Side-chain variants of a minibinder against ribosomal protein bL17

The target was the bacterial large ribosomal subunit protein bL17.

Target sequence: MIHKNKTKNLGRTKSHRKALLTNLAISLIKHKRITTTLAKAKALKKFIEPIITIGKKQNTHSRRIVFKKLNDKTAVFELFKNISKKNIKRNGGYTRIIKIVNRLGDFSEIAIIELVEFIERIKIMN

Starting minibinder sequence: EEEVELDPIFEKQLQEITEEAAGAGKNAFAQYIRILIEVIKRAGGRIRAKDLLKQTKKEFREARAQ

Predicted complex (target, then binder):
């Protein structure tokens, strides 16, 4: 006995989380800095840093892989044109998370996640 | 030492967080974020994260007192 009361649309929760991360990644690629909850920023960091590493290879195969993950032509173009090139000498650590709202009661912490090579911070540059 | 810069996308994201907090009945947190936005704007759109936290907390306390 097979009932179709199961959602046919791919386990909405799983697809929704993937779409959320993909949209956050596209926004990060386009704007170099975005603001979200600390939990989402941490998840985004885990998602985007491997993609940047793949983009450093600068070949057709890696471009196809990244497109499959992002499914946004403009984001892929920006990642390969600028983001991965600026990170060519860096081995991981392409993103930085900055908390801007500390714990306030039981509400979520808020953080900025940004691309380290595009948002200059400080004299660490020297 | 890290600076926070307010751009239109960042401001919109903070406004969305503010509305979500207010809708969940967390009006004090919503007010805190609103003040945070104003602090960055008054600093010329860029401010050290340390100074942002300190100033926002100060102004939030003052607003709650009156």
């Amino acid at each position: 006995m097979i009932h179709k009361n199961k959602t046919k649309n791919l386990g909405r929760t799983k697809s929704h989380r993937k779409a959320l991360l993909t949209n956050l990644a596209i926004s990060l690629i386009k704007h170099k800095r975005i603001t979200t909850t600390l939990a989402k920023a941490k998840a985004l960091k885990k998602f985007i840093e491997p993609i940047i590493t793949i983009g450093k290879k600068q070949n057709t195969h890696s471009r196809r892989i990244v497109f499959k993950k992002l499914n946004d032509k403009t984001a892929v173009f920006e990642l390969f044109k600028n983001i991965s090139k600026k990170n060519i000498k860096r081995n991981g650590g392409y993103t930085r998370i900055i908390k801007i709202v500390n714990r306030l009661g039981d509400f979520s912490e808020i953080a900025i996640i940004e691309l380290v090579e595009f948002i200059e911070r400080i004299k660490i540059m020297n | 030492e890290e600076e926070v810069e307010l751009d239109p996308i960042f401001e919109k994201q903070l406004q969305e967080i503010t509305e979500e907090a207010a809708g969940a009945g967390k009006n004090a947190f919503a007010q805190y974020i609103r003040i945070l936005i104003e602090v960055i704007k008054r600093a010329g759109g860029r401010i050290r994260a340390k100074d942002l936290l300190k100033q926002t907390k100060k102004e939030f306390r003052e607003a709650r007192a009156q």

All structures and binding effects described here were computed, and none was measured.

1. The first trial applied Leu53Ile to helix 3 of the binder, where leucine lay against target Ile100 and Val101. Predicted binding was improved, and the variant became the parent sequence, the best design so far and the basis for comparison. Isoleucine touched target Ile100 and Asn102, while binder Ile9 lost contact with target His31. The β-branched side chain may have fitted this surface better.

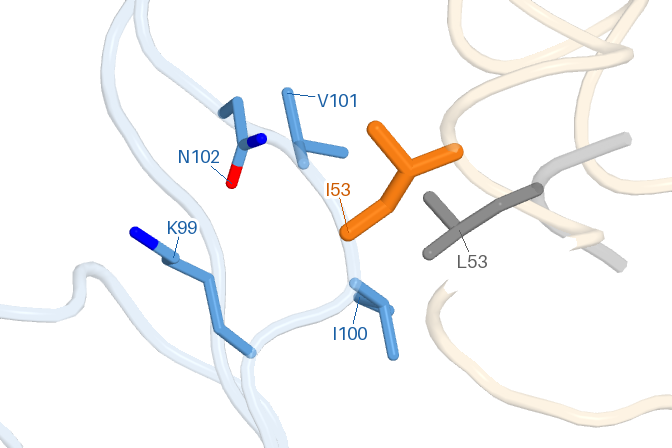
Leu53Ile beside target Ile100, Val101 and Asn102, with the old side chain in gray, the new one in orange and target residues in blue. In every panel, a dashed line is a polar contact in that particular model; only those that persist from model to model count as bonds in the text.

2. Tyr32Val replaced a helix 2 tyrosine that rested on target Val101, Leu104 and Phe107. Computed binding went down sharply, and the swap was discarded. The binder could no longer be placed reliably on the target. Valine, although hydrophobic, was probably too short to span this nonpolar patch.

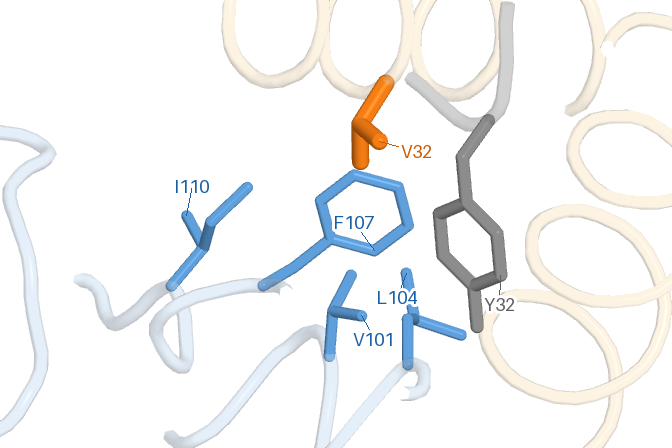
Tyr32Val with target Val101, Leu104, Phe107 and Ile110.

3. Ala28Val enlarged a helix 2 residue in contact with target Phe107. The swap was predicted to be neutral, so the parent sequence kept alanine. Valine met the same ring and found no further partner, which suggested that its extra carbons added little.

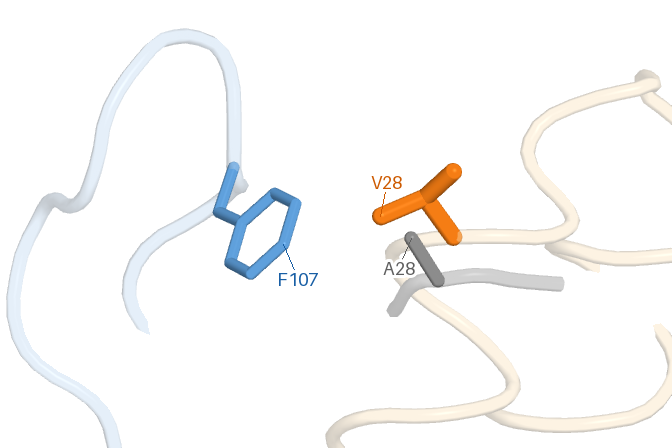
Ala28Val next to target Phe107.

4. Tyr32Ala removed the binder ring that covered target Val101, Leu104 and Phe107. The modelled interface deteriorated severely, and tyrosine was retained. No dependable bound structure emerged. As with valine, the likely cause was the loss of a broad surface able to bury several hydrophobic side chains at once.

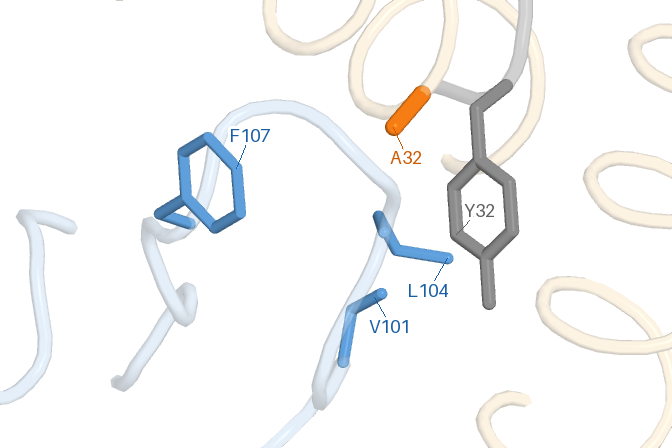
Tyr32Ala facing target Val101, Leu104 and Phe107.

5. Val4Tyr altered the binder's N-terminal strand, where valine only grazed target Ile98, Ile100, Ile112 and Arg121. Predicted binding was reduced, and the parent sequence stood. Tyrosine settled against target Ile100 and Ile112, binder Ile9 and Ile17 gained contacts with target His31 and Thr36, respectively, and binder Glu20 formed a salt bridge with target Lys40. However, binder Glu3 lost its backbone hydrogen bond to target Arg121, and binder Phe10 left target Ile112. The bulky ring may have displaced the strand at a cost that outweighed the gains.

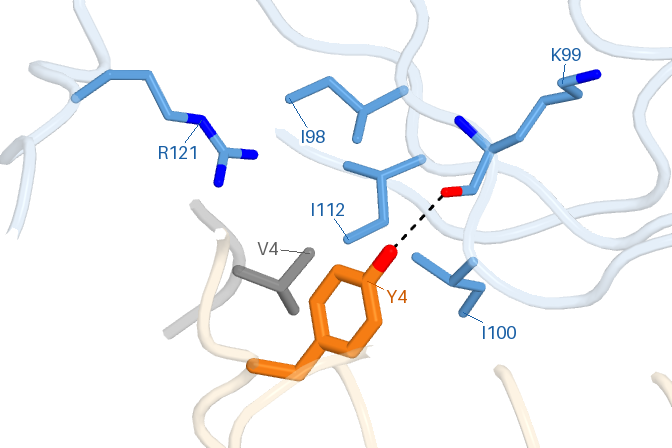
Val4Tyr among target Ile98, Ile100, Ile112 and Arg121.

6. In Phe29Ser, serine replaced a helix 2 ring that lay across target Phe107, Ser108 and Ile110. This was predicted to be strongly deleterious and was not kept. The position of the binder became uncertain, presumably because a small polar residue could not cover the aromatic and aliphatic groups of the target.

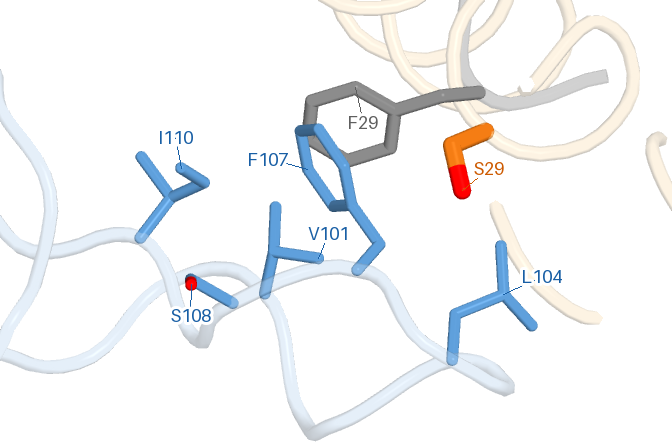
Phe29Ser near target Phe107, Ser108 and Ile110.

7. Tyr32Arg placed a long, charged side chain where the binder's tyrosine met target Val101, Leu104 and Phe107. Computed binding fell steeply, leaving the parent sequence as it was. The model gave no trustworthy arrangement of the two chains. Length alone was apparently insufficient, and a charge is costly to bury among nonpolar groups.

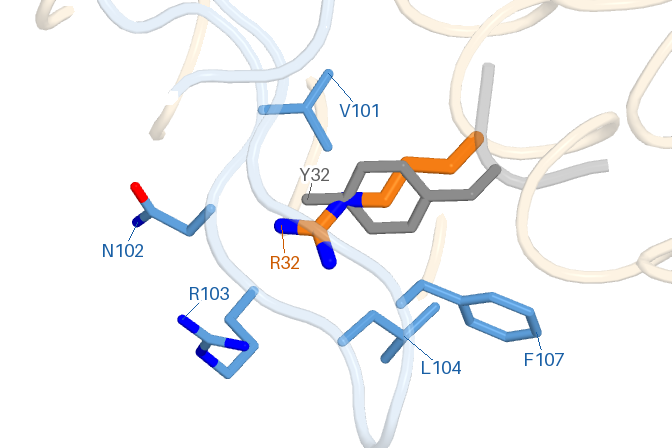
Tyr32Arg with target Val101 to Leu104 and Phe107.

8. Phe29Gln exchanged the binder ring contacting target Phe107, Ser108 and Ile110 for an amide side chain. The modelled interface deteriorated, and the swap was dropped. Of the three target residues, glutamine reached only Phe107. Its methylenes and flat amide may have preserved some packing, which would explain a smaller penalty than that of serine.

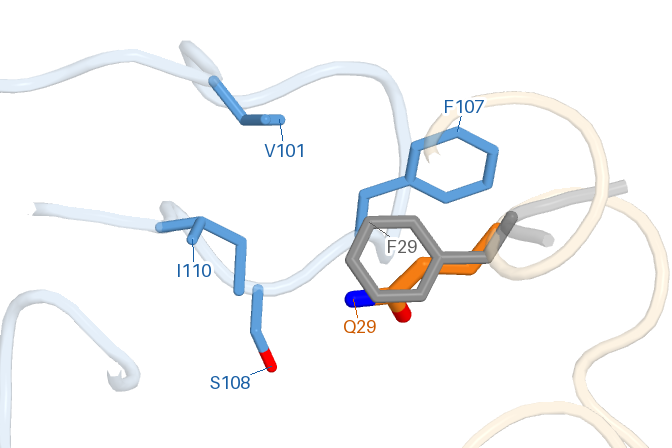
Phe29Gln beside target Val101, Phe107, Ser108 and Ile110.

9. Ile53Tyr revisited helix 3, where isoleucine touched target Ile100 and Asn102. Predicted binding was greatly reduced, so isoleucine stayed. The complex was too uncertain for contacts to be assigned. Since both leucine and isoleucine had been accommodated, the larger, rigid ring probably exceeded the available space.

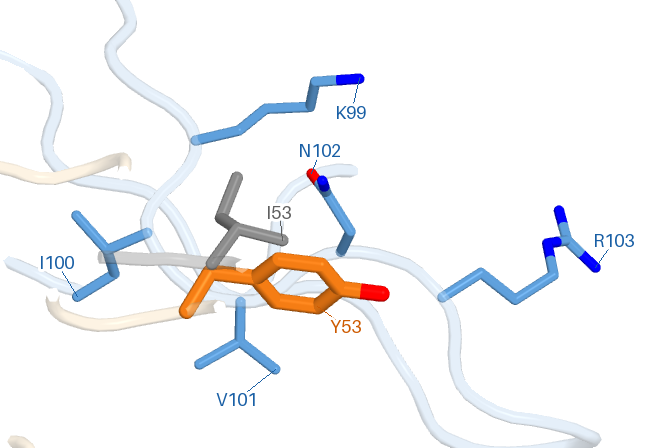
Ile53Tyr along the target segment from Lys99 to Arg103.

10. Phe29Asp introduced a negative charge where the binder's phenylalanine covered target Phe107, Ser108 and Ile110. Predicted to be highly deleterious, the swap was set aside. No well-defined binding mode remained. A short carboxylate would be expected both to forfeit the packing of the ring and to resist burial.

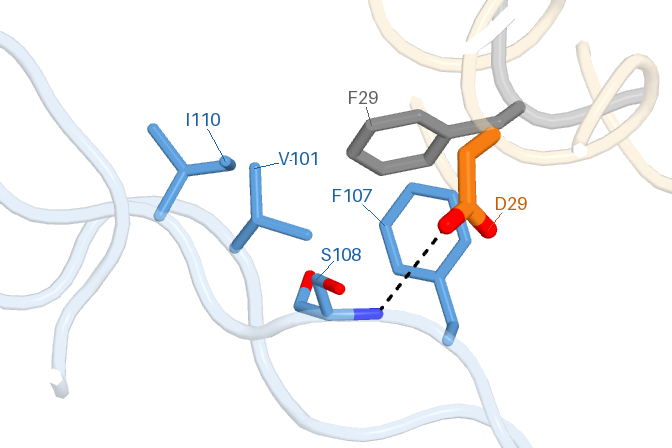
Phe29Asp opposite target Phe107, Ser108 and Ile110.

11. Ile33Leu changed a helix 2 residue that made only marginal contact with target Val101. Computed binding went up, and the swap joined Leu53Ile in the parent sequence. Leucine likewise only brushed target Val101, although binder Ile9 regained its contact with target His31. The local contacts did not explain the gain; leucine's greater preference for helices may have contributed.

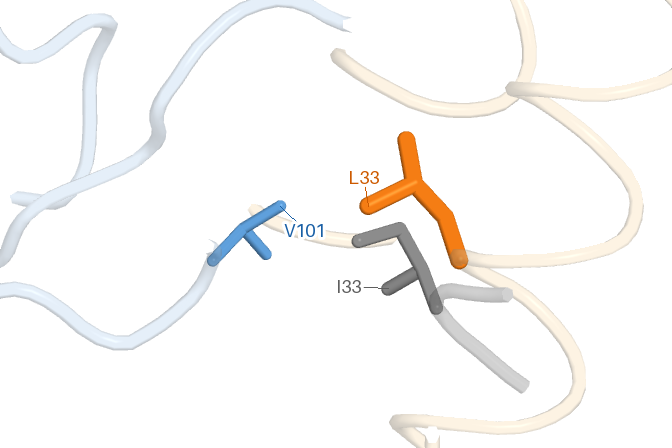
Ile33Leu next to target Val101.

12. Phe29Leu put an aliphatic side chain in place of the binder ring lying on target Phe107, Ser108 and Ile110. The modelled interface deteriorated greatly, and phenylalanine was retained. The variant could not be positioned with any certainty. Because leucine fared worse than polar glutamine had, reach and flat shape seemed to matter more here than hydrophobicity alone.

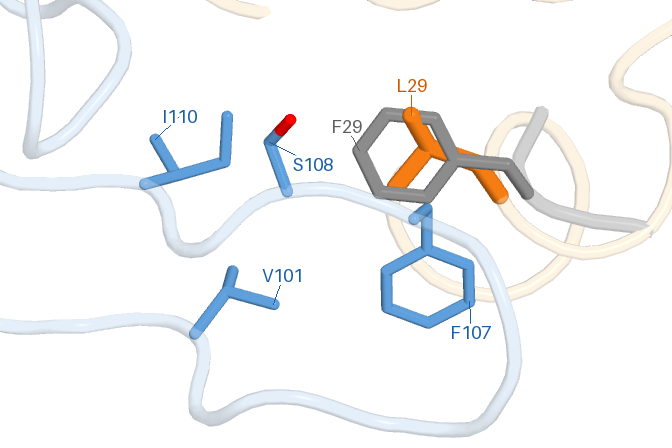
Phe29Leu with target Val101, Phe107, Ser108 and Ile110.

13. Phe10Tyr added a hydroxyl to a helix 1 ring seated against target Thr35, Ile100 and Ile112. Computed binding dropped far below that of the parent sequence, and the swap was rejected. Tyrosine kept target Thr35 and Ile112 but lost Ile100. Binder Leu14 and Leu36 gained contacts with target Thr35 and Ile100, respectively, while binder Gln13 lost a hydrogen bond to target Thr35. The hydroxyl may have been difficult to fit or bury in this largely nonpolar site.

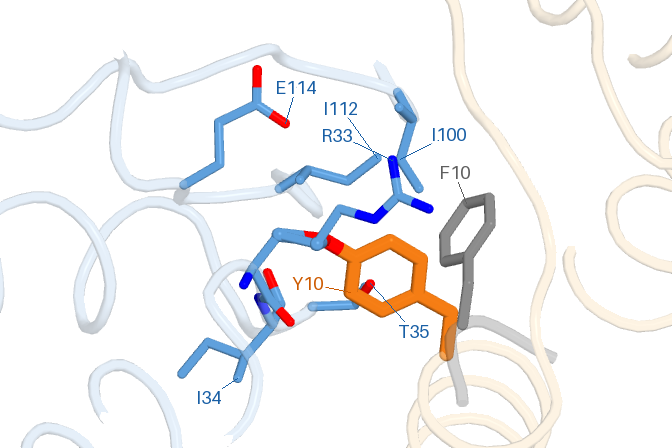
Phe10Tyr among target Thr35, Ile100, Ile112 and Glu114.

14. Ile17Thr modified a helix 1 residue that leaned on target Thr35 and Ile110. A large reduction in predicted binding followed, and isoleucine was kept. No reliable complex was obtained. Threonine is also β-branched, so its smaller size and polar hydroxyl were the probable causes.

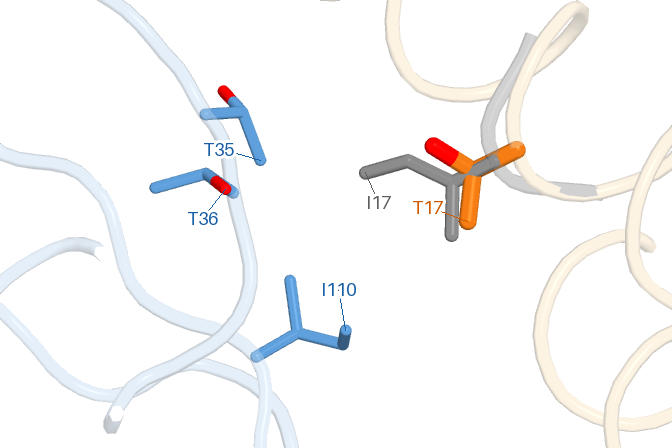
Ile17Thr, laid onto the pose of the parent sequence, with target Thr35, Thr36 and Ile110.

15. Phe60Leu shortened a helix 3 side chain that contacted target Leu104 and Phe107. The swap was predicted to be severely deleterious and was not adopted. The binder's orientation was left unresolved. Leucine presumably lacked the reach and ring face needed to hold this target loop.

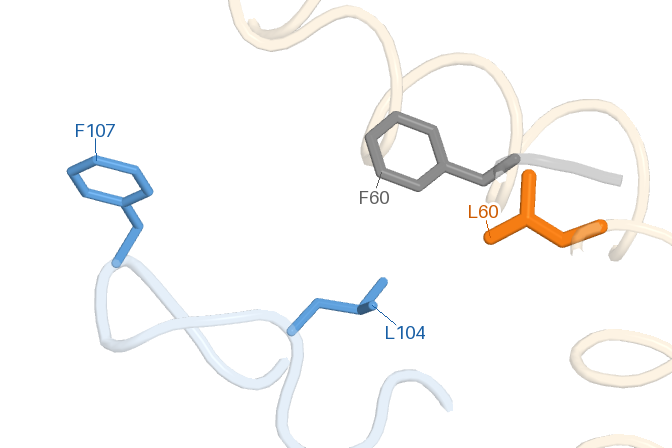
Phe60Leu beside target Leu104 and Phe107.

16. Ala49Val enlarged a helix 3 residue lying just within reach of target Ile98 and Lys99. The modelled interface improved, and the swap was carried into the parent sequence. Valine still touched the same two residues only lightly, so the contacts offered no clear explanation, although a little more nonpolar surface may have been buried.

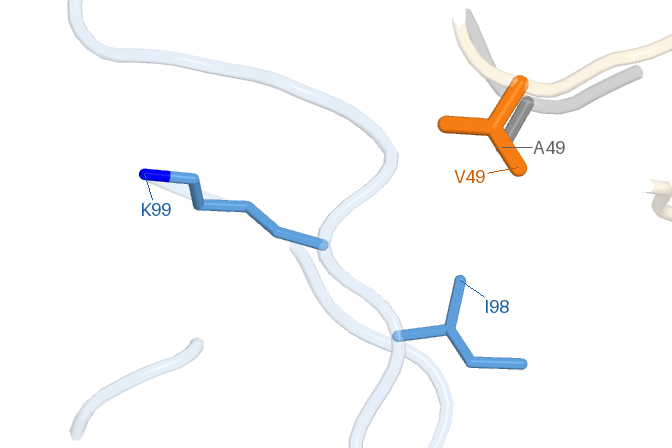
Ala49Val near target Ile98 and Lys99.

17. Phe10Leu replaced the helix 1 ring that met target Thr35, Ile100 and Ile112. Predicted binding was essentially unchanged, and the parent sequence kept phenylalanine. Leucine lay instead against target Arg33 and Ile34, binder Leu14 reached target Thr35, and binder Gln13 lost a hydrogen bond to that threonine. The new packing may have offset the losses. Tyrosine had also cost this bond and the contact between position 10 and target Ile100, so its penalty more plausibly arose from the hydroxyl itself.

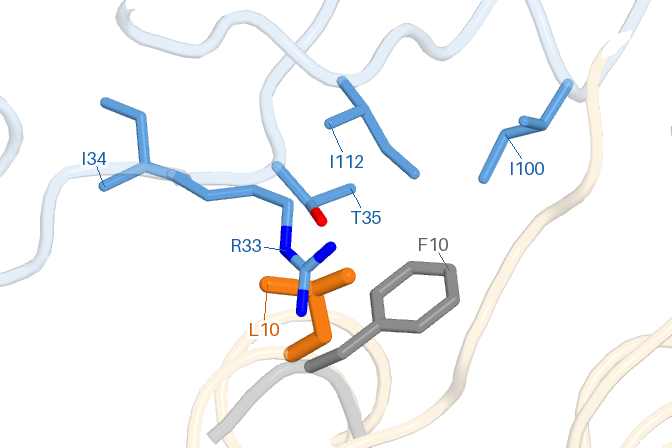
Phe10Leu with target Arg33, Ile34, Thr35, Ile100 and Ile112.

The best design overall was Ile33Leu+Ala49Val+Leu53Ile. Its interface was modelled with confidence, and its predicted binding was greatly improved over that of the starting minibinder.

Final sequence: EEEVELDPIFEKQLQEITEEAAGAGKNAFAQYLRILIEVIKRAGGRIRVKDLIKQTKKEFREARAQ

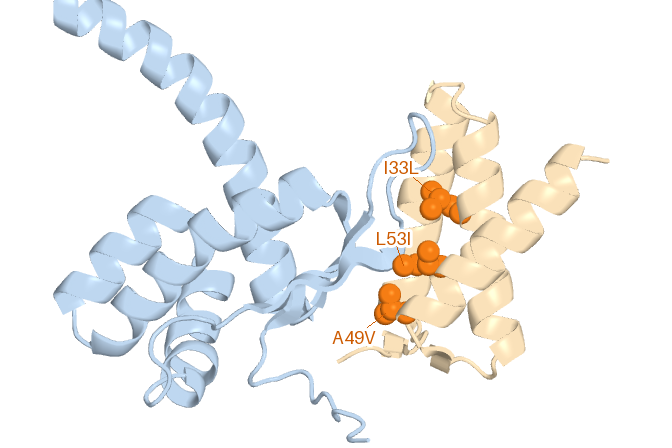
The whole final complex, with the target in pale blue, the binder in pale orange and the side chains of Ile33Leu+Ala49Val+Leu53Ile as orange spheres.

Taken together, the predictions favored aromatic coverage of the hydrophobic target surface formed by Val101, Leu104, Phe107 and Ile110. Binder Phe29, Tyr32 and Phe60 supplied it, and every replacement tried, whether aliphatic, polar or charged, lowered computed binding. In helix 1, the models preferred nonpolar Ile17 against target Thr35 and Ile110, and accepted phenylalanine or leucine at position 10. Polar contacts completed the final modelled interface: binder Gln13 hydrogen-bonded to target Thr35, binder Glu3 made a backbone hydrogen bond to target Arg121, and binder Asp7 formed a salt bridge with target Arg33.

The predicted gains came from conservative aliphatic swaps in the binder, namely leucine at 33, valine at 49 and isoleucine at 53, while position 28 tolerated alanine or valine. The predictions argued against removing the rings at 29, 32 and 60, against a smaller polar residue at 17, and against tyrosine at 4, 10 or 53.